Designing a minibinder against a Thermogladius DUF2118 protein

A binding site that mixes aromatic and aliphatic side chains with acidic ones poses a chemical problem: a partner has to cover the nonpolar surface while leaving the charges paired or in water. The DUF2118 domain-containing protein from Thermogladius presents such a site, built from strands and their neighbouring loops.

The target sequence is: MYYFPAVLIPCSSNARWCLVENQLCPSNDSCTEGVGFCVVEYESALNRVDFSNSQVLDDMVVIDKYGAGIRGSSGVYLRKGDRVCLQEVSSAYAYLTKKEGDAVKRGERIGFALSVKGAVRTVKSVCEGIITLIVNITWETPEKYIIVVVKEDELRRIHVREDKGGCVKERAG

The starting binder, 73 residues long, meets it with two helices: MRIRRILKKMKKDVKDFFSMLSNKFSDLEKEINKNDDGVDEDEIKKKMKEIAIIIMILYERISKYLYKLLRLL

Predicted structure:
Amino acid sequence: MYYFPAVLIPCSSNARWCLVENQLCPSNDSCTEGVGFCVVEYESALNRVDFSNSQVLDDMVVIDKYGAGIRGSSGVYLRKGDRVCLQEVSSAYAYLTKKEGDAVKRGERIGFALSVKGAVRTVKSVCEGIITLIVNITWETPEKYIIVVVKEDELRRIHVREDKGGCVKERAG
Amino acid sequence: MRIRRILKKMKKDVKDFFSMLSNKFSDLEKEINKNDDGVDEDEIKKKMKEIAIIIMILYERISKYLYKLLRLL
């Protein structure tokens, strides 16, 4: 069972997941009809983002925060070359009220930031689309988060299945 | 190491948020203790809202830390 958010990348051996079309299913190291995926540290997802060109460097899958095991759980497939909108949030403490999978409009409240003295400010989105990643890149004060947004009409949604049989295509005889 | 990192962060959050809340309550007390002509009800409401937001933020952060710890146990 995985707790969201989780990031997966293509892998050729020991793949525990198999993506076939838009279905991501558990695999036992054998993904013959699709692409095998392996879980990586969530924060490492930023190694697959080109901050200079605001685009995805390498394929990855992000599974949203509704927990593994929920039928119809969803995620997104980020393909190399996909354009992203990037937003940095830096403060002594940040609390994001939006989560991976949520839609945002430019100027919409996405959270709060606190100074060390407790001054509260609203954090507003500079992006429009679906939040795909929210990554804390520091574990100390000041906190720094990177938010990765993809336009809704450019987003590749996937379905996450619990059963291995969900990713086996029916073959025409 | 993940447990140690989570516990360390949680300890720091509790300490920092307690300090923030203490200061905010002190500021609220100063505003309430002004005479009737000097008391600004809108400022009191603003300070109360900030206190509530800070408390909600701490609650959400502690809940996330506890959830992560339960996953590791």
């Amino acid at each position: 069972m995985y707790y969201f958010p989780a990031v997966l990348i293509p892998c050729s051996s020991n793949a525990r997941w198999c993506l076939v079309e838009n279905q991501l299913c558990p695999s036992n190291d054998s993904c013959t009809e699709g692409v095998g995926f392996c879980v990586v540290e969530y924060e490492s997802a930023l190694n697959r983002v080109d901050f200079s060109n605001s685009q995805v460097l390498d394929d990855m899958v992000v599974i949203d925060k509704y927990g593994a095991g929920i039928r119809g759980s969803s995620g997104v497939y980020l393909r190399k070359g996909d354009r992203v909108c990037l937003q940095e949030v830096s403060s002594a403490y940040a609390y994001l009220t939006k989560k991976e999978g949520d839609a945002v409009k430019r100027g919409e409240r996405i959270g709060f930031a606190l100074s060390v003295k407790g001054a509260v400010r609203t954090v507003k989105s500079v992006c429009e689309g679906i939040i795909t990643l929210i990554v804390n890149i520091t574990w100390e004060t000041p906190e720094k988060y990177i938010i990765v947004v993809v336009k809704e009409d450019e987003l590749r949604r996937i379905h996450v299945r619990e059963d291995k049989g969900g990713c086996v295509k029916e073959r025409a005889g | 190491m993940r447990i140690r990192r989570i516990l360390k962060k949680m300890k720091k959050d509790v300490k920092d948020f307690f300090s923030m809340l203490s200061n905010k309550f002190s500021d609220l007390e100063k505003e309430i203790n002004k005479n009737d002509d000097g008391v600004d009800e809108d400022e009191i409401k603003k300070k109360m809202k900030e206190i509530a937001i800070i408390i909600m933020i701490l609650y959400e952060r502690i809940s996330k830390y506890l959830y992560k710890l339960l996953r590791l146990l």

All structures and binding outcomes here come from computation, not measurement. Each variant is compared with the parent sequence, the best design so far, and its mutations are carried forward only when it becomes the new parent.

The first variant changes binder Arg61 to Ser and Arg71 to Lys. Arg61 forms a salt bridge with target Glu143 and a hydrogen bond to the backbone of target Ala94, while Arg71 grazes target Tyr3. Predicted binding is about the same. Neither new residue holds a contact, but gains elsewhere, including binder Tyr65 against target Trp139, may compensate.

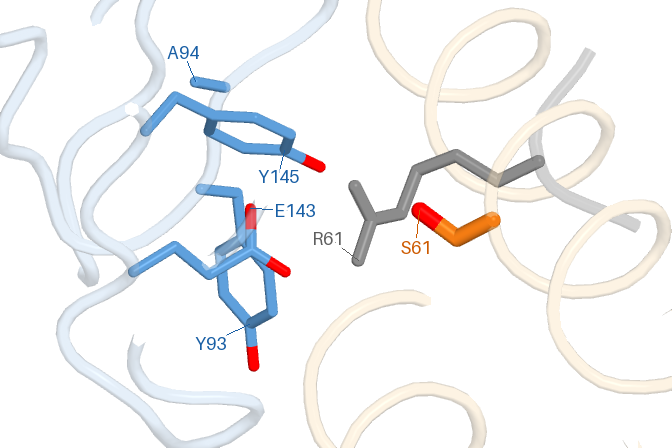
Arg61 to Ser, with the old side chain gray, the new one orange, and target Tyr93, Ala94, Glu143 and Tyr145 blue. In every panel, a dashed line is a polar contact in that particular model; the text counts only contacts that most of the models share.

Next come Met20 to Gln and Ile54 to Asn. Met20 lies against target Tyr93, Leu114 and Val116 through Gly118, and Ile54 against target Leu114, Gly118 and Val120. The predicted effect is negative. The variant cannot be placed reliably, but polar amides probably make poor covers for this largely nonpolar patch.

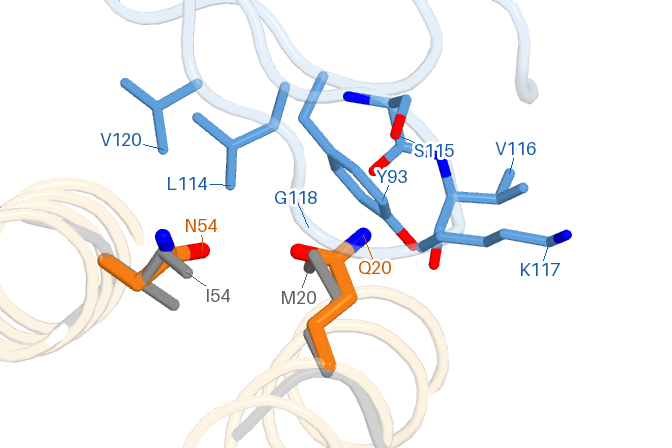
Met20 to Gln and Ile54 to Asn, laid onto the parent's pose, with target Tyr93, Leu114 through Gly118, and Val120.

Lys9 to Asp alters a salt bridge partner of target Glu143, while Ile53 to Met alters a residue resting on target Phe112 and Val120. The pair is expected to make little difference. The modelled pose is uncertain, so contacts cannot explain why.

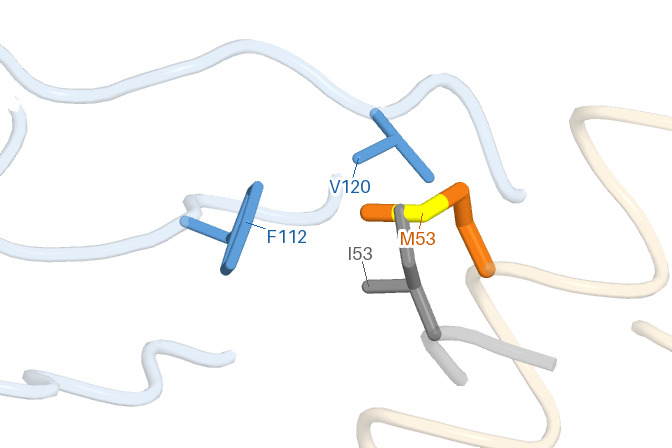
Ile53 to Met beside target Phe112 and Val120.

Glu50 to Leu is paired with Ile57 to Val. Glu50 touches target Val120, and Ile57 touches target Tyr95 and Leu114. The predicted effect is neutral. Both replacements keep those partners, suggesting some latitude in side chain shape.

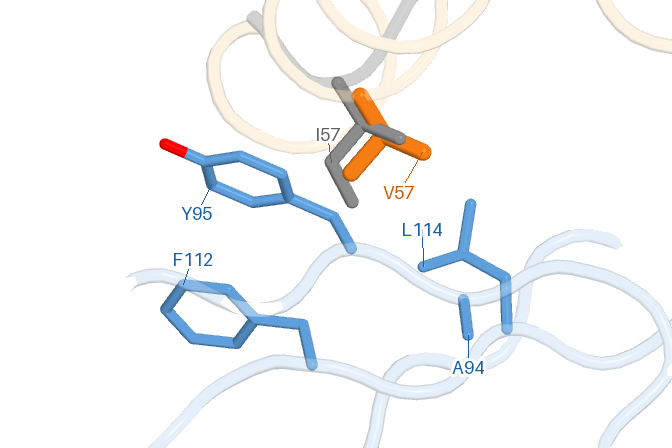
Ile57 to Val with target Ala94, Tyr95, Phe112 and Leu114.

Consider Lys64 to Met with Leu70 to Arg. Lys64 only brushes target Tyr95, and Leu70 has no lasting contact. The predicted effect is positive, and this becomes the parent sequence. Neither new side chain engages the target steadily, but binder Met56 now meets target Phe112 and binder Tyr67 meets target Tyr2. The benefit may be indirect and cannot be assigned to either mutation.

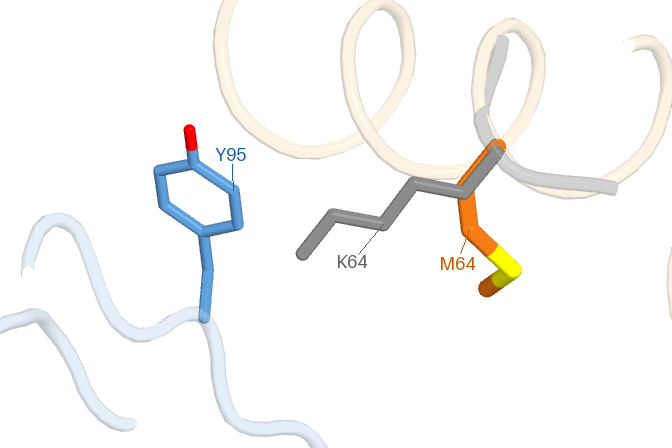
Lys64 to Met near target Tyr95.

Lys12 to Tyr now accompanies Arg61 to Ser. Lys12 skims target Tyr93 and Thr141, while Arg61 bonds to target Ala94 and Glu143. These mutations are expected to hurt, and no dependable pose emerges. Losing the arginine's bonds may contribute, but Ser61 is tolerated in the first variant, so the tyrosine or the changed parent could also matter.

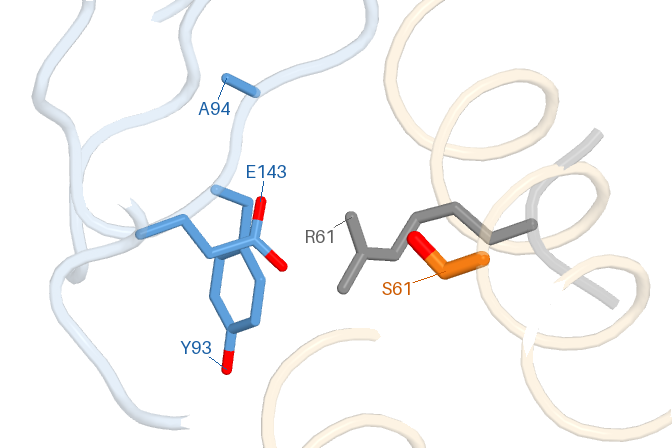
Arg61 to Ser with target Tyr93, Ala94 and Glu143.

Glu50 to Asp and Arg71 to Lys both preserve charge. Glu50 rests on target Val120, and Arg71 lightly touches target Phe4. Together they are expected to help, and both enter the parent sequence. Asp50 still meets Val120 and Lys71 has no steady partner, so the contacts leave the gain unexplained.

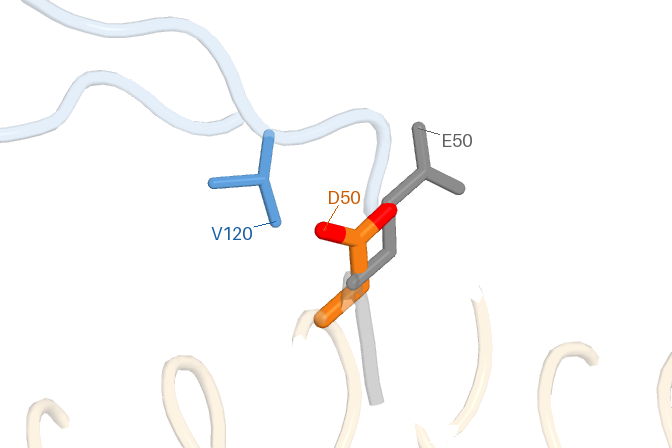
Glu50 to Asp beside target Val120.

The next variant combines Glu60 to Asp with Arg61 to Gln. Glu60 hydrogen bonds to target Tyr2 and lies against target Tyr95, while Arg61 engages target Tyr93, Ala94 and Glu143. The effect on predicted binding is negative. Asp60 keeps only Tyr95, and Gln61 keeps only Glu143, through a hydrogen bond. Giving up polar links, including a charge pair, is a plausible cause.

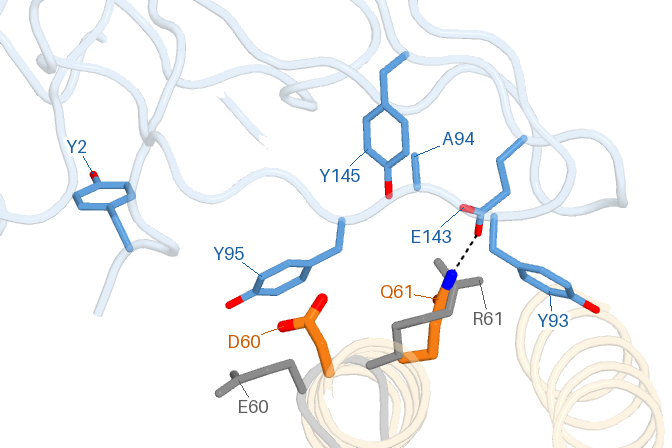
Arg61 to Gln and Glu60 to Asp with target Tyr2, Tyr93, Ala94, Tyr95 and Glu143.

Phe17 to Ile comes with Glu60 to Lys. Phe17 covers target Tyr93 and Leu114, and Glu60 contacts target Tyr2 and Tyr95. The predicted effect is positive, giving a new parent sequence. The pose shifts, with Ile17 keeping Tyr93 and Lys60 keeping Tyr95. Binder Asp13 takes over from Asp16 at target Tyr93, and binder Lys9 switches from target Glu143 to Glu140. A positive charge may suit this acidic neighbourhood, although the two mutations cannot be separated.

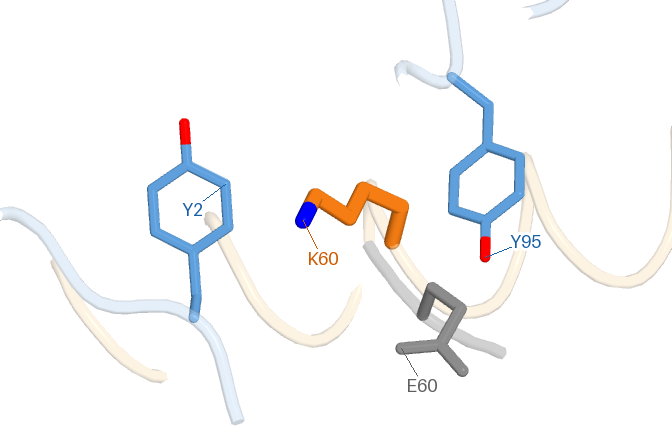
Glu60 to Lys with target Tyr2 and Tyr95.

Now take Ile53 to Val and Arg61 to Asn. Ile53 sits on target Phe112 and Val120, while Arg61 lies against target Tyr93 and pairs with target Glu143. This variant is expected to help greatly and becomes the parent sequence. Val53 keeps both partners, whereas Asn61 only grazes the target. Binder Arg5 gains a salt bridge to target Glu140, and binder Asp13 moves its hydrogen bond to target Thr141. Perhaps Lys60 now makes the neighbouring arginine dispensable, and smaller side chains let the helices settle against the loop.

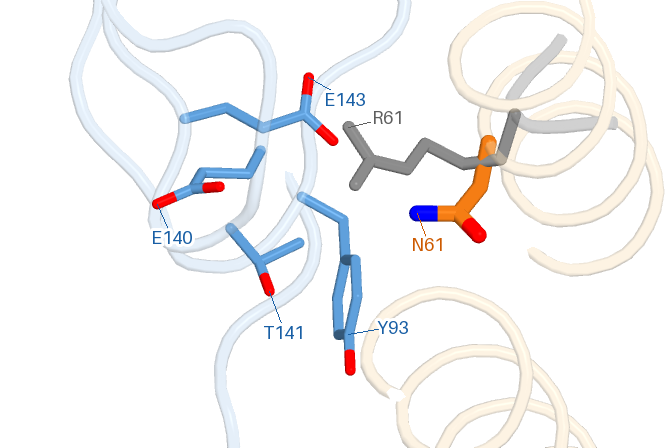
Arg61 to Asn with target Tyr93, Glu140, Thr141 and Glu143.

Ile54 to Met is tried with Tyr65 to Lys. Ile54 contacts target Leu114 and Val120, and Tyr65 leans on target Glu140. The pair is expected to hurt. Met54 trades Val120 for target Gly118, Lys65 merely brushes target Trp139, and binder Arg5 loses its salt bridge. Either mutation could be disturbing the fit.

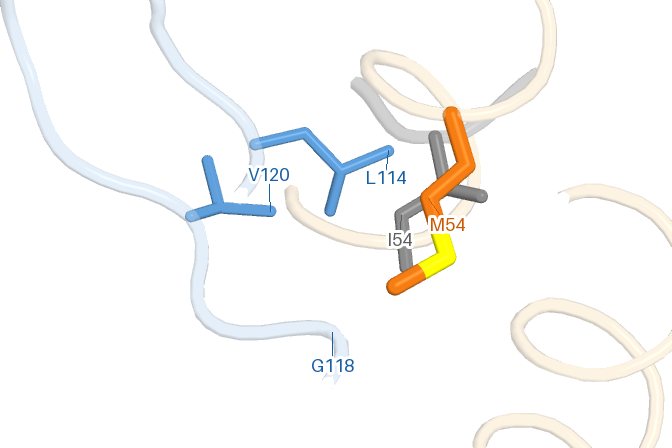
Ile54 to Met with target Leu114, Gly118 and Val120.

Another variant carries Lys9 to Glu and Met20 to His. Lys9 skims target Glu140 and Thr141, while Met20 covers target Tyr93, Leu114, Val116 and Gly118. The prediction is essentially unchanged. His20 keeps Leu114 and Gly118 and hydrogen bonds to the Val116 backbone, which may offset placing Glu9 near the like charge of Glu140.

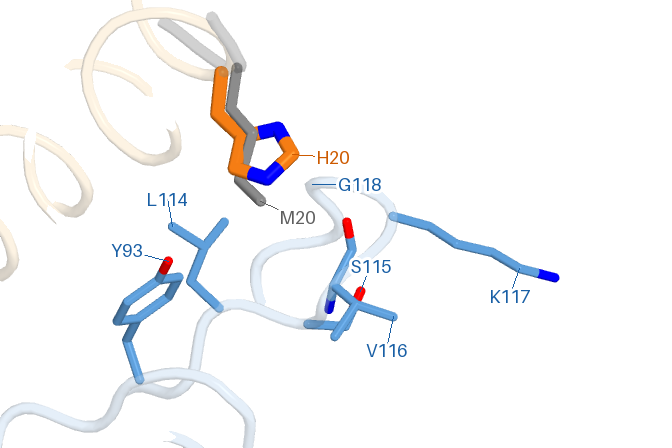
Met20 to His with target Tyr93 and Leu114 through Gly118.

Met20 to Phe revisits that patch, together with Asp50 to Pro at a residue touching target Val120. The predicted effect is neutral. Phe20 lies against target Leu114, Lys117 and Gly118, and Pro50 retains Val120. A ring apparently can stand in for methionine here.

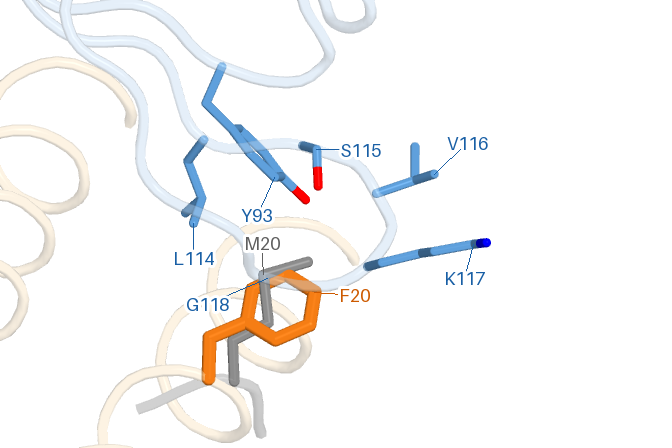
Met20 to Phe with target Tyr93 and Leu114 through Gly118.

Tyr59 to Glu is combined with Lys68 to Met. Tyr59 just reaches target Met1. Lys68 lies along target Trp139, hydrogen bonds to its backbone and pairs with target Glu140. The predicted effect is strongly negative. Neither replacement holds a contact, and binder Arg5 loses its salt bridge too. Methionine cannot reproduce lysine's polar bonds, a likely cause, although the added acid may share the blame.

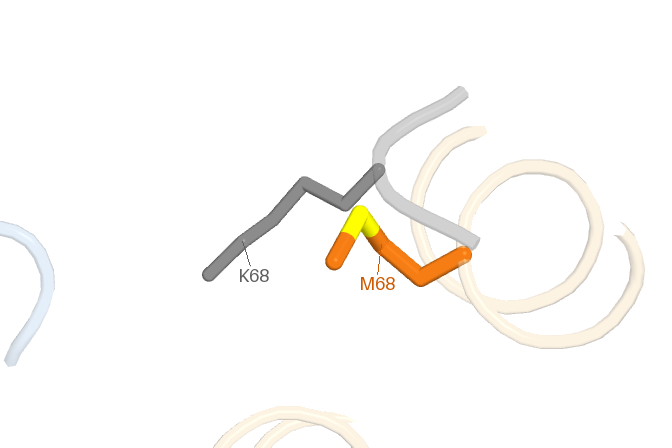
Lys68 to Met, with the old binder laid onto the new pose and no target residue near enough to draw.

Arg5 to Met is paired with Ile54 to Glu. Arg5 bridges to target Glu140, and Ile54 covers target Leu114 and Val120. These mutations are expected to hurt badly. Met5 has no stable contact, and Glu54 retains only Leu114. The cost probably reflects a lost charge pair, a carboxylate pressed against nonpolar surface, or both.

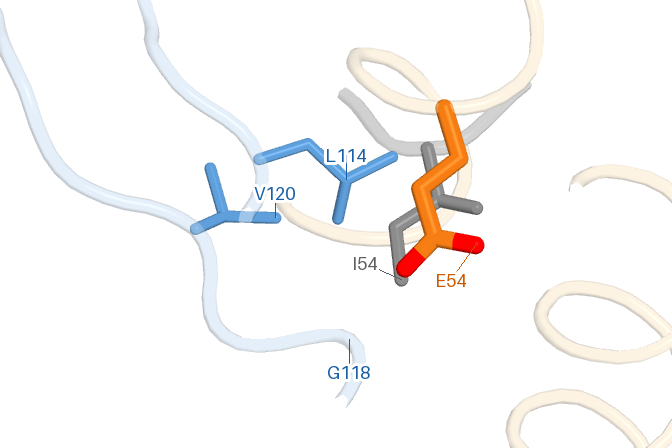
Ile54 to Glu with target Leu114, Gly118 and Val120.

The best design overall is the variant that introduces Val53 and Asn61, and it also inherits Ile17, Asp50, Lys60, Met64, Arg70 and Lys71. Its predicted binding is far better than that of the starting binder, and its interface is modelled with confidence.

Its sequence is: MRIRRILKKMKKDVKDIFSMLSNKFSDLEKEINKNDDGVDEDEIKKKMKDIAVIIMILYKNISMYLYKLRKLL

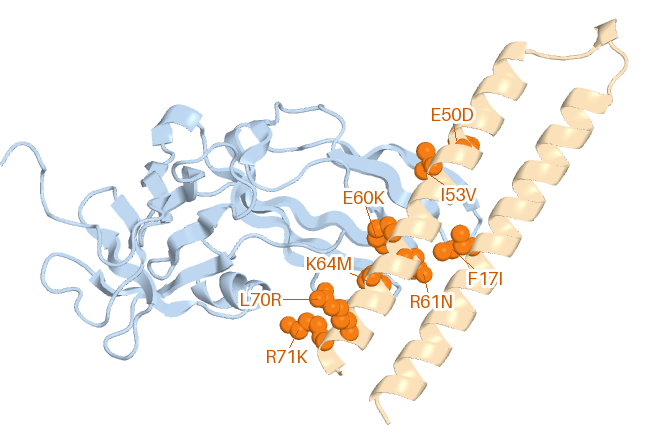
The whole final complex, with the target pale blue, the binder pale orange and side chains that differ from the start as orange spheres.

Against this target, the predictions favor a nonpolar centre, with binder Ile17, Met20, Val53, Ile54, Met56 and Ile57 covering target Tyr93, Tyr95, Phe112, Leu114 and Val120. Binder Met64 and Tyr67 extend that cover to target Tyr2 and Trp139. Binder position 20 accepts methionine or a ring and position 50 tolerates varied side chains, whereas position 54 appears best left as isoleucine.

Around that centre, they favor positive binder side chains facing the target's acids: Arg5 and Lys68 at Glu140, Lys60 at Glu143, and Lys71 at Glu41. Binder Asp13 and Lys24 add hydrogen bonds to target Thr141 and Gly118, and with Lys60 present, a small neutral residue fits at binder position 61. Because the mutations come in pairs, single assignments remain inferences, but the predictions argue against polar or charged residues at binder position 54 and against removing the positive charges at positions 5 and 68.